Designing a minibinder against a bacterial SMI1/KNR4 family protein

Let's begin with a tryptophan. It is the very last residue of our target, a bacterial SMI1/KNR4 family protein, and it offers a broad aromatic surface to our 63-residue helical minibinder. Every binding effect described here, like every structure, is computed rather than measured.

The target: MKPELIKRLNEFLAQNPTLKGKPASEEEIKNAESKLGVKIHDDYKEFIQLFGGAYAGLAIHAFSNGSSIGNETVIELTTRSRELFNNNNVFPEINQCYVIADDGSGNPIAISANEEILLFDYDTEEKKVLSESFEKLIEDNFSEW

The starting binder: MKEIEEALEALAEELREAQEIFSDFMANPTDLEEYREFRESRREAYEAYRLAIRLMFELNRQQ

Computed backbone of the complex, before any changes:
Amino acid sequence: MKPELIKRLNEFLAQNPTLKGKPASEEEIKNAESKLGVKIHDDYKEFIQLFGGAYAGLAIHAFSNGSSIGNETVIELTTRSRELFNNNNVFPEINQCYVIADDGSGNPIAISANEEILLFDYDTEEKKVLSESFEKLIEDNFSEW
Amino acid sequence: MKEIEEALEALAEELREAQEIFSDFMANPTDLEEYREFRESRREAYEAYRLAIRLMFELNRQQ
Repeated sequence: MKPELIKRLNEFLAQNPTLKGKPASEEEIKNAESKLGVKIHDDYKEFIQLFGGAYAGLAIHAFSNGSSIGNETVIELTTRSRELFNNNNVFPEINQCYVIADDGSGNPIAISANEEILLFDYDTEEKKVLSESFEKLIEDNFSEW
Repeated sequence: MKEIEEALEALAEELREAQEIFSDFMANPTDLEEYREFRESRREAYEAYRLAIRLMFELNRQQ
């Protein structure tokens, strides 16, 4: 991720410590990749290794989240979304993604195998590309902070 | 200065309460109709949460 963006995130989270989690370990990342059958991509990996689950214009989930983020890990969010969608025979693409956030209405925001950020909008039955990368997602959501 | 600190404390408590609402809401949806029933309430709690964070940020900037 761009050093200027990391610097802004550091400054914000230092002033708001309940919005920052514990840095993710390489072991936690490898465990999640194995459990979920995905590759955890470099920008998200760097973010969670610096900040854990943290607020960056939206609440990003990892393995150890800030107390104001929520206790759900990226593993739990992904597993719940996969179970819900598979049980209802919708959005089979979720099985190749990992869920890092939601849109406020409970629709999952996920990282795909090609590093695009997808919104799975269940009410409209649309899968949308929110962003071409995790860094761009954060830039867009953290721009006013 | 003391008034700003008290306001930040109140906002931190609101964030904690909003987070409890989010956590309770996210527990164990088993089908899409049950999931839909929680959505409006979750959206309202999430918007309150985001507002509280934005207010905290603005107060911190004034220092």

The binder's second helix makes the initial contacts. Its Ile53 and Phe57 cover a hydrophobic patch formed by that tryptophan, Trp145, with target Phe12, Leu19 and Tyr55. Toward the helix's other end, binder Arg39 and Arg42 pair with target Asp123 and Asp102. Each candidate edits the best binder so far, the parent sequence, and is compared with it.

1. Leu15→Phe, in the first helix, leaves predicted affinity about the same. The leucine has no lasting contact, and the larger ring only grazes target Ile69, apparently adding little buried surface. We keep the parent sequence.

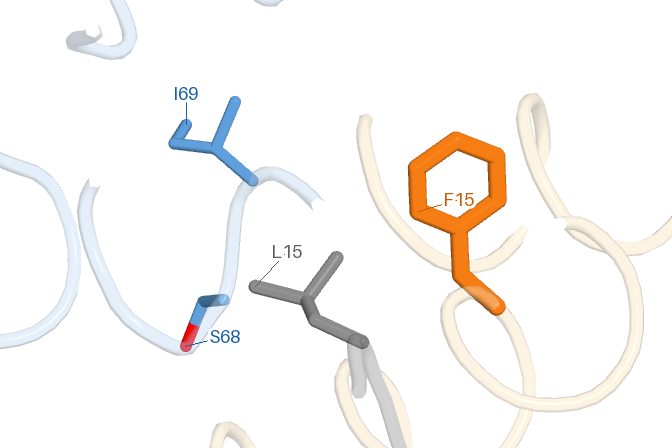
Leu15→Phe near target Ser68 and Ile69, the old binder overlaid on the new pose, with the old side chain gray, the new orange and target residues blue. Only one of the repeated predictions is pictured each time, with dashes for its possible hydrogen bonds; the description keeps to bonds found in a majority of the models.

2. Asp31→Glu, Arg36→Glu, Arg42→Tyr and Tyr46→Arg together score level with the parent sequence, which stays. Loop residue Asp31 and second-helix Arg36 have no steady contacts to lose, whereas Arg42 pairs with target Asp102 and Tyr46 lies against target Gly104. The candidate cannot be placed reliably, so contacts cannot explain the tie.

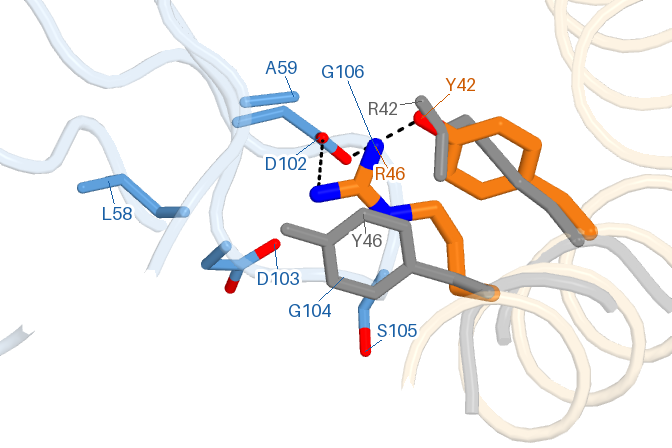
Arg42→Tyr and Tyr46→Arg near target Leu58, Ala59 and Asp102 through Gly106.

3. Arg42→Ile is predicted to be tolerated, with no gain. Isoleucine still touches target Ser105 but gives up the salt bridge to Asp102 and the hydrogen bond to the Gly104 backbone. New bonds may compensate, from binder Gln19 and Tyr35 to target Asp102 and Asp123 respectively. Arginine stays.

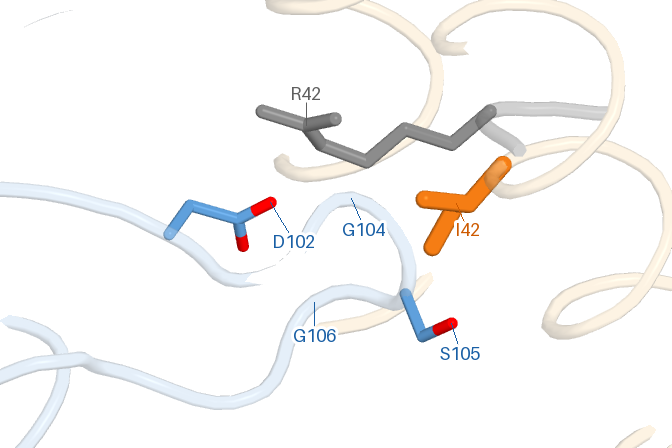
Arg42→Ile beside target Asp102, Gly104, Ser105 and Gly106.

4. With Tyr46→His, predicted affinity is higher. Either ring rests on target Gly104, but binder Gln19 and Arg42 now reach target Gly106, and binder Tyr35 hydrogen-bonds to target Asp123. Perhaps the smaller ring lets its neighbours settle against these loops. We carry His46 forward.

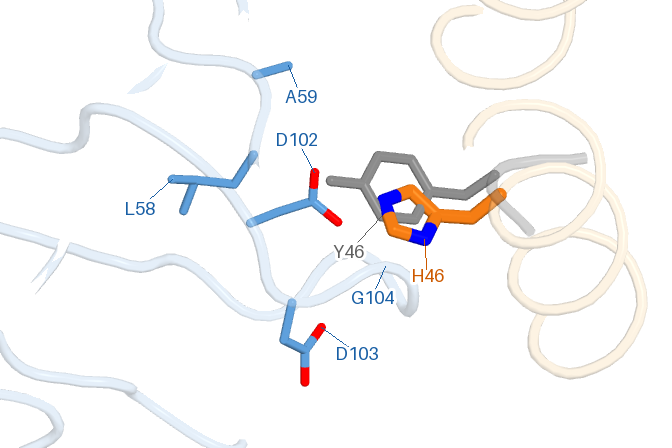
Tyr46→His near target Leu58, Ala59 and Asp102 through Gly104.

5. Tyr49→Thr with Arg61→Ser scores far below the parent sequence. On the parent's second helix, Tyr49 leans on target Tyr55 and hydrogen-bonds to the Ser68 backbone, while Arg61 merely brushes target Gln15. Threonine may be too short for that bond, but with paired edits and no dependable pose, this is conjecture.

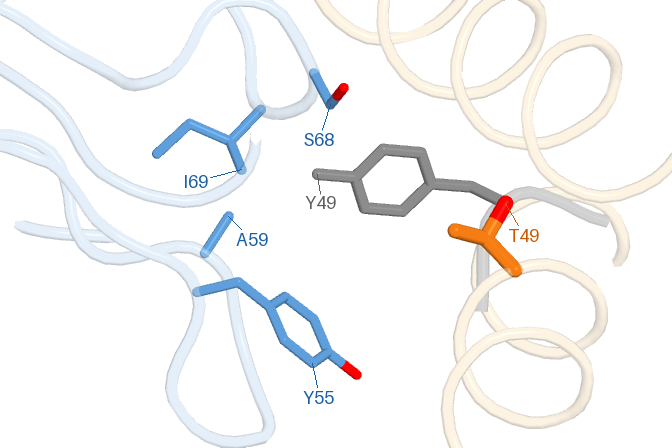
Tyr49→Thr among target Tyr55, Ala59, Ser68 and Ile69.

6. Ala12→Thr, Glu20→Asp, Arg39→Asn and Tyr49→Phe are together predicted to be severely damaging. The first-helix residues Ala12 and Glu20 have little contact to lose. Asparagine, however, lacks the charge Arg39 offers target Asp123, and phenylalanine lacks the hydroxyl that bonds to target Ser68. Either loss could matter, though the new complex is too uncertain to tell.

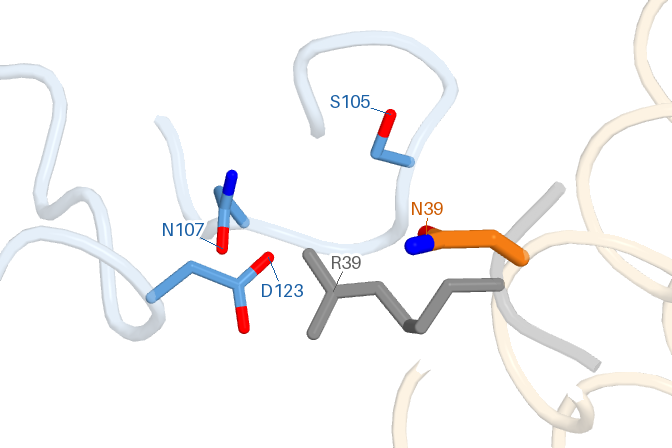
Arg39→Asn near target Ser105, Asn107 and Asp123, with the candidate overlaid on the earlier pose.

7. For Glu5→Asp, Glu9→Met, His46→Asp and Tyr49→Pro, predicted affinity is much lower. The original residues touch target Thr18, Ser67, Gly104 and Tyr55 respectively, and no trustworthy arrangement emerges for their replacements. Proline may disrupt the second helix, and Asp46 may be repelled by the acidic target stretch around Asp102.

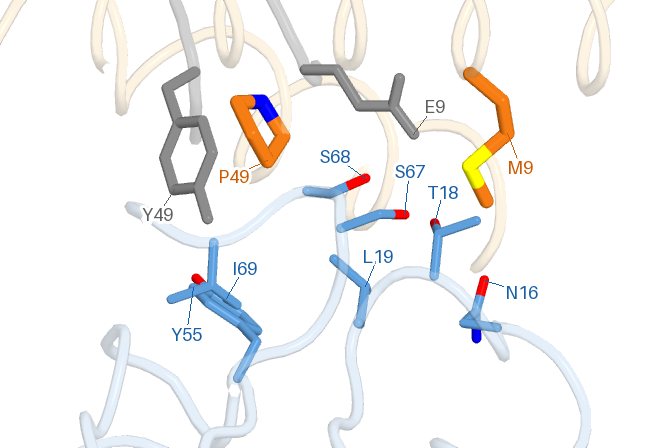
Tyr49→Pro and Glu9→Met near target Thr18, Tyr55, Ser67 and Ser68.

8. Arg39→Lys with Phe57→Trp is expected to help. Lysine keeps the salt bridge to target Asp123, though not arginine's hydrogen bonds to Ser105 and Asn107. Tryptophan, like phenylalanine, meets target Phe12 and Trp145, and its larger ring plausibly covers them better. We cannot divide the credit, and both edits enter the parent sequence.

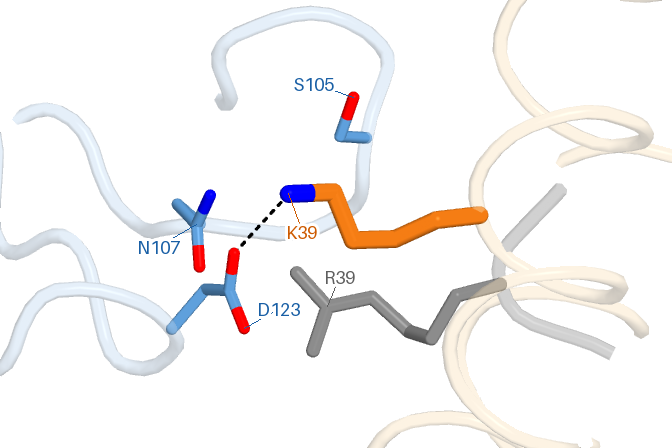
Arg39→Lys beside target Ser105, Asn107 and Asp123.

9. Arg42→Lys lowers predicted affinity. The salt bridge to target Asp102 survives, but arginine lies along target Gly104, Ser105 and Gly106, whereas lysine touches only Gly106 in that loop. This suggests that fit against the loop matters, and that charge alone cannot replace arginine's flat guanidinium group.

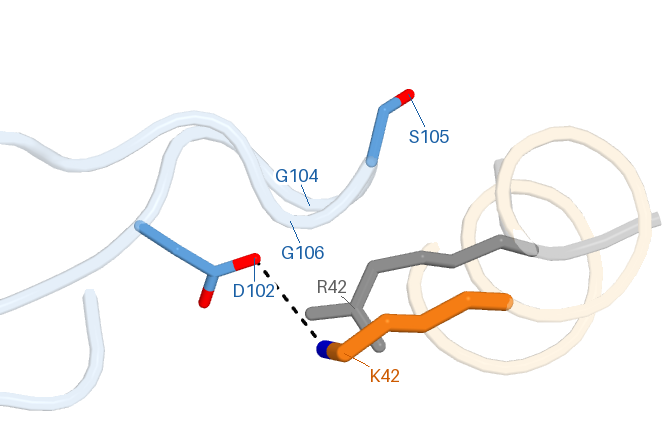
Arg42→Lys with target Asp102 and Gly104 through Gly106.

10. Glu5→Asp, Met26→Phe, Tyr35→His and Asn60→Trp together score below the parent sequence. The binder shifts, and position 5 loses target Thr18. Position 26, late in the first helix, trades target Leu84, Phe85 and Tyr122 for Leu77 and Asp102, while position 35 moves from target Asp123 to Tyr122. Trp60 holds target Gln15 but drops the hydrogen bond to Asn16. No single loss can take the blame.

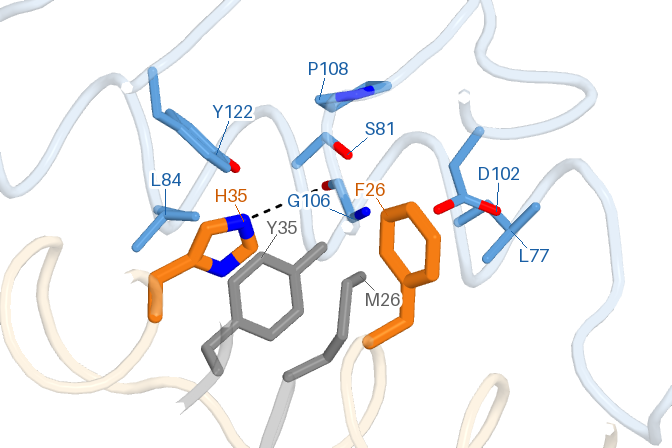
Met26→Phe and Tyr35→His near target Leu77, Leu84, Asp102 and Tyr122, the old binder overlaid on the new pose.

11. Glu5→Asp, Leu8→Tyr, Glu9→Arg and Tyr49→Trp are jointly expected to hurt. Trp49 preserves tyrosine's contacts and adds target Ala59 and Ile69, while position 8 remains marginal. But positions 5 and 9 let go of target Thr18, Ser67 and Ser68, so the cost may lie in the first helix.

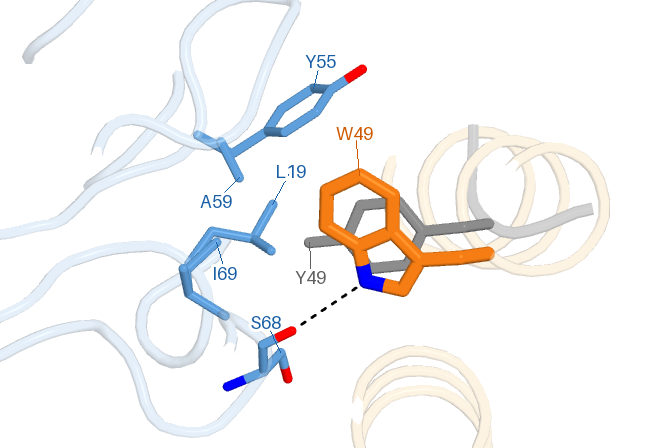
Tyr49→Trp among target Leu19, Tyr55, Ala59, Ser68 and Ile69.

12. Ser23→Gly with Arg43→Ile is predicted to be damaging. Position 23 skims target Leu84 before and after, and Ile43 sits more firmly on target Ser105 than arginine does. The contacts don't explain the result, although flexible glycine could destabilize the first helix.

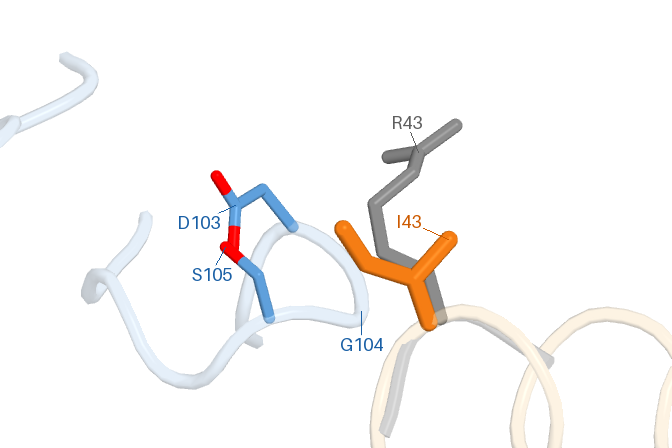
Arg43→Ile beside target Asp103, Gly104 and Ser105.

13. Arg16→Ala, Tyr35→Arg, Arg43→Ile and Glu47→Lys together score above the parent sequence. Where Tyr35 simply touches target Asp123, Arg35 forms a salt bridge and lies against target Tyr122. Ala16 gives up target Glu72, Ile43 again meets target Ser105, and position 47 stays out of contact. The binder shifts, bringing its Glu9 to target Thr18 and its Glu13 to target Ser67. The new charge pair is a plausible contributor, though never tested alone. All four edits go forward.

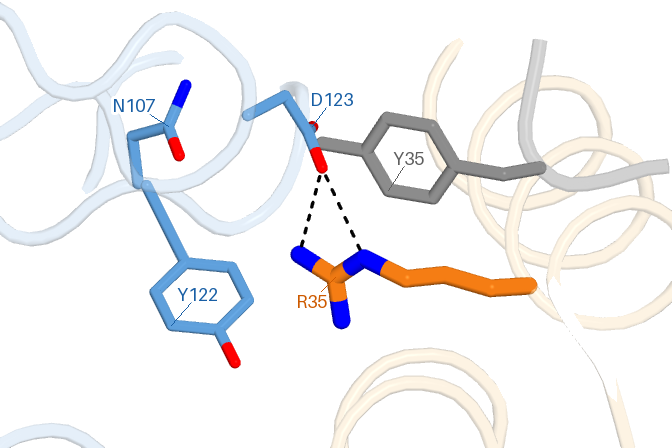
Tyr35→Arg near target Asn107, Tyr122 and Asp123.

14. With His46→Arg, Tyr49→Arg, Arg54→Met and Asn60→Ser, predicted affinity is far lower. These edits disturb much of the second helix, whose original side chains meet target Gly104, Ser68, Trp145 and Asn16 respectively. The candidate has no convincing placement, leaving the cause open.

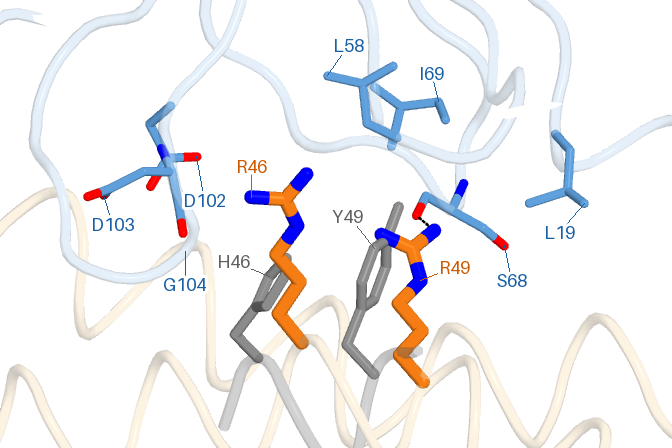
Tyr49→Arg and His46→Arg near target Ser68, Ile69 and Asp102 through Gly104.

15. Ala12→Asp, Arg42→Tyr, His46→Asn and Arg54→Ile are expected to hurt greatly as a set. Positions 12, 46 and 54 keep their target neighbours, but Tyr42 replaces the salt bridge to target Asp102 with a hydrogen bond. The binder also moves, its Glu9 and Glu13 leaving target Thr18 and Ser67. Both changes may contribute.

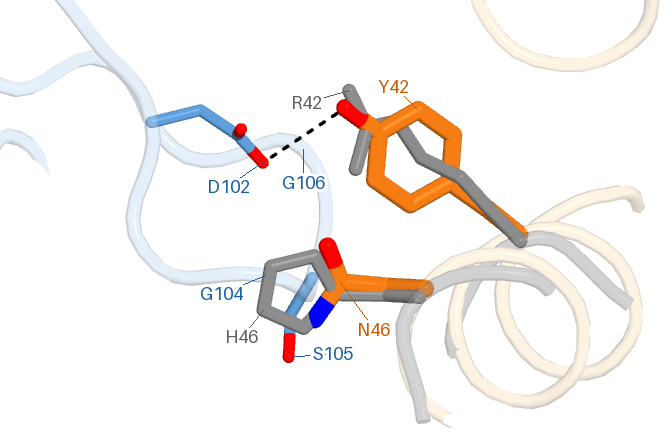
Arg42→Tyr and His46→Asn beside target Asp102 and Gly104 through Gly106.

16. Tyr49→Gln is predicted to be advantageous. In this parent sequence, tyrosine rests on target Ser68 and bonds to its backbone. Glutamine's amide keeps that bond with less bulk, perhaps making room for binder Glu9 and Ala12, which now engage Ser68 as binder Glu13 withdraws from it. We keep Gln49.

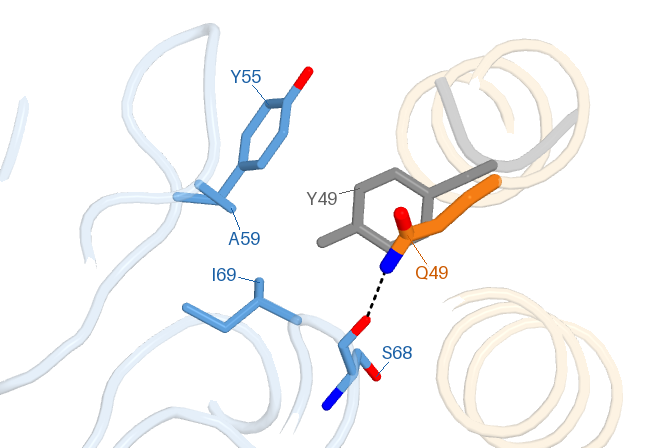
Tyr49→Gln among target Tyr55, Ala59, Ser68 and Ile69.

That candidate is our best design overall: MKEIEEALEALAEELAEAQEIFSDFMANPTDLEERREFKESRIEAHKAQRLAIRLMWELNRQQ

It carries Arg16→Ala, Tyr35→Arg, Arg39→Lys, Arg43→Ile, Tyr46→His, Glu47→Lys, Tyr49→Gln and Phe57→Trp. Its predicted affinity is far higher than the starting binder's, and its interface is modelled with confidence.

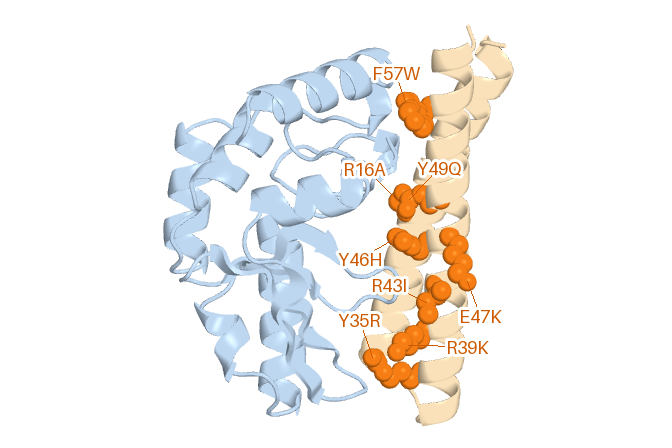
The final complex, target pale blue and binder pale orange, with side chains that differ from the start as orange spheres.

So what does this target want? The predictions favor a second helix with positive charge at one end and hydrophobic bulk toward the other. Binder Arg35 and Lys39 pair with target Asp123, and binder Arg42 with target Asp102. At position 42, arginine is preferred to lysine, although isoleucine is tolerated in the starting design. Binder Ile53 and Trp57 cover the patch around target Trp145, while binder Asn60 hydrogen-bonds to target Gln15 and Asn16.

Between those ends, single edits favor polar side chains smaller than tyrosine: His46 against target Gly104, and Gln49 bonding to the target's Ser68 backbone. The first helix adds support, with Glu9, Ala12 and Glu13 along the target's Ser67–Ser68 loop.

The warnings are less certain, since they come from combined edits. The predictions lean against putting proline or glycine within the helices, loosening the first helix's contacts, and giving position 49 a side chain that cannot make that backbone hydrogen bond.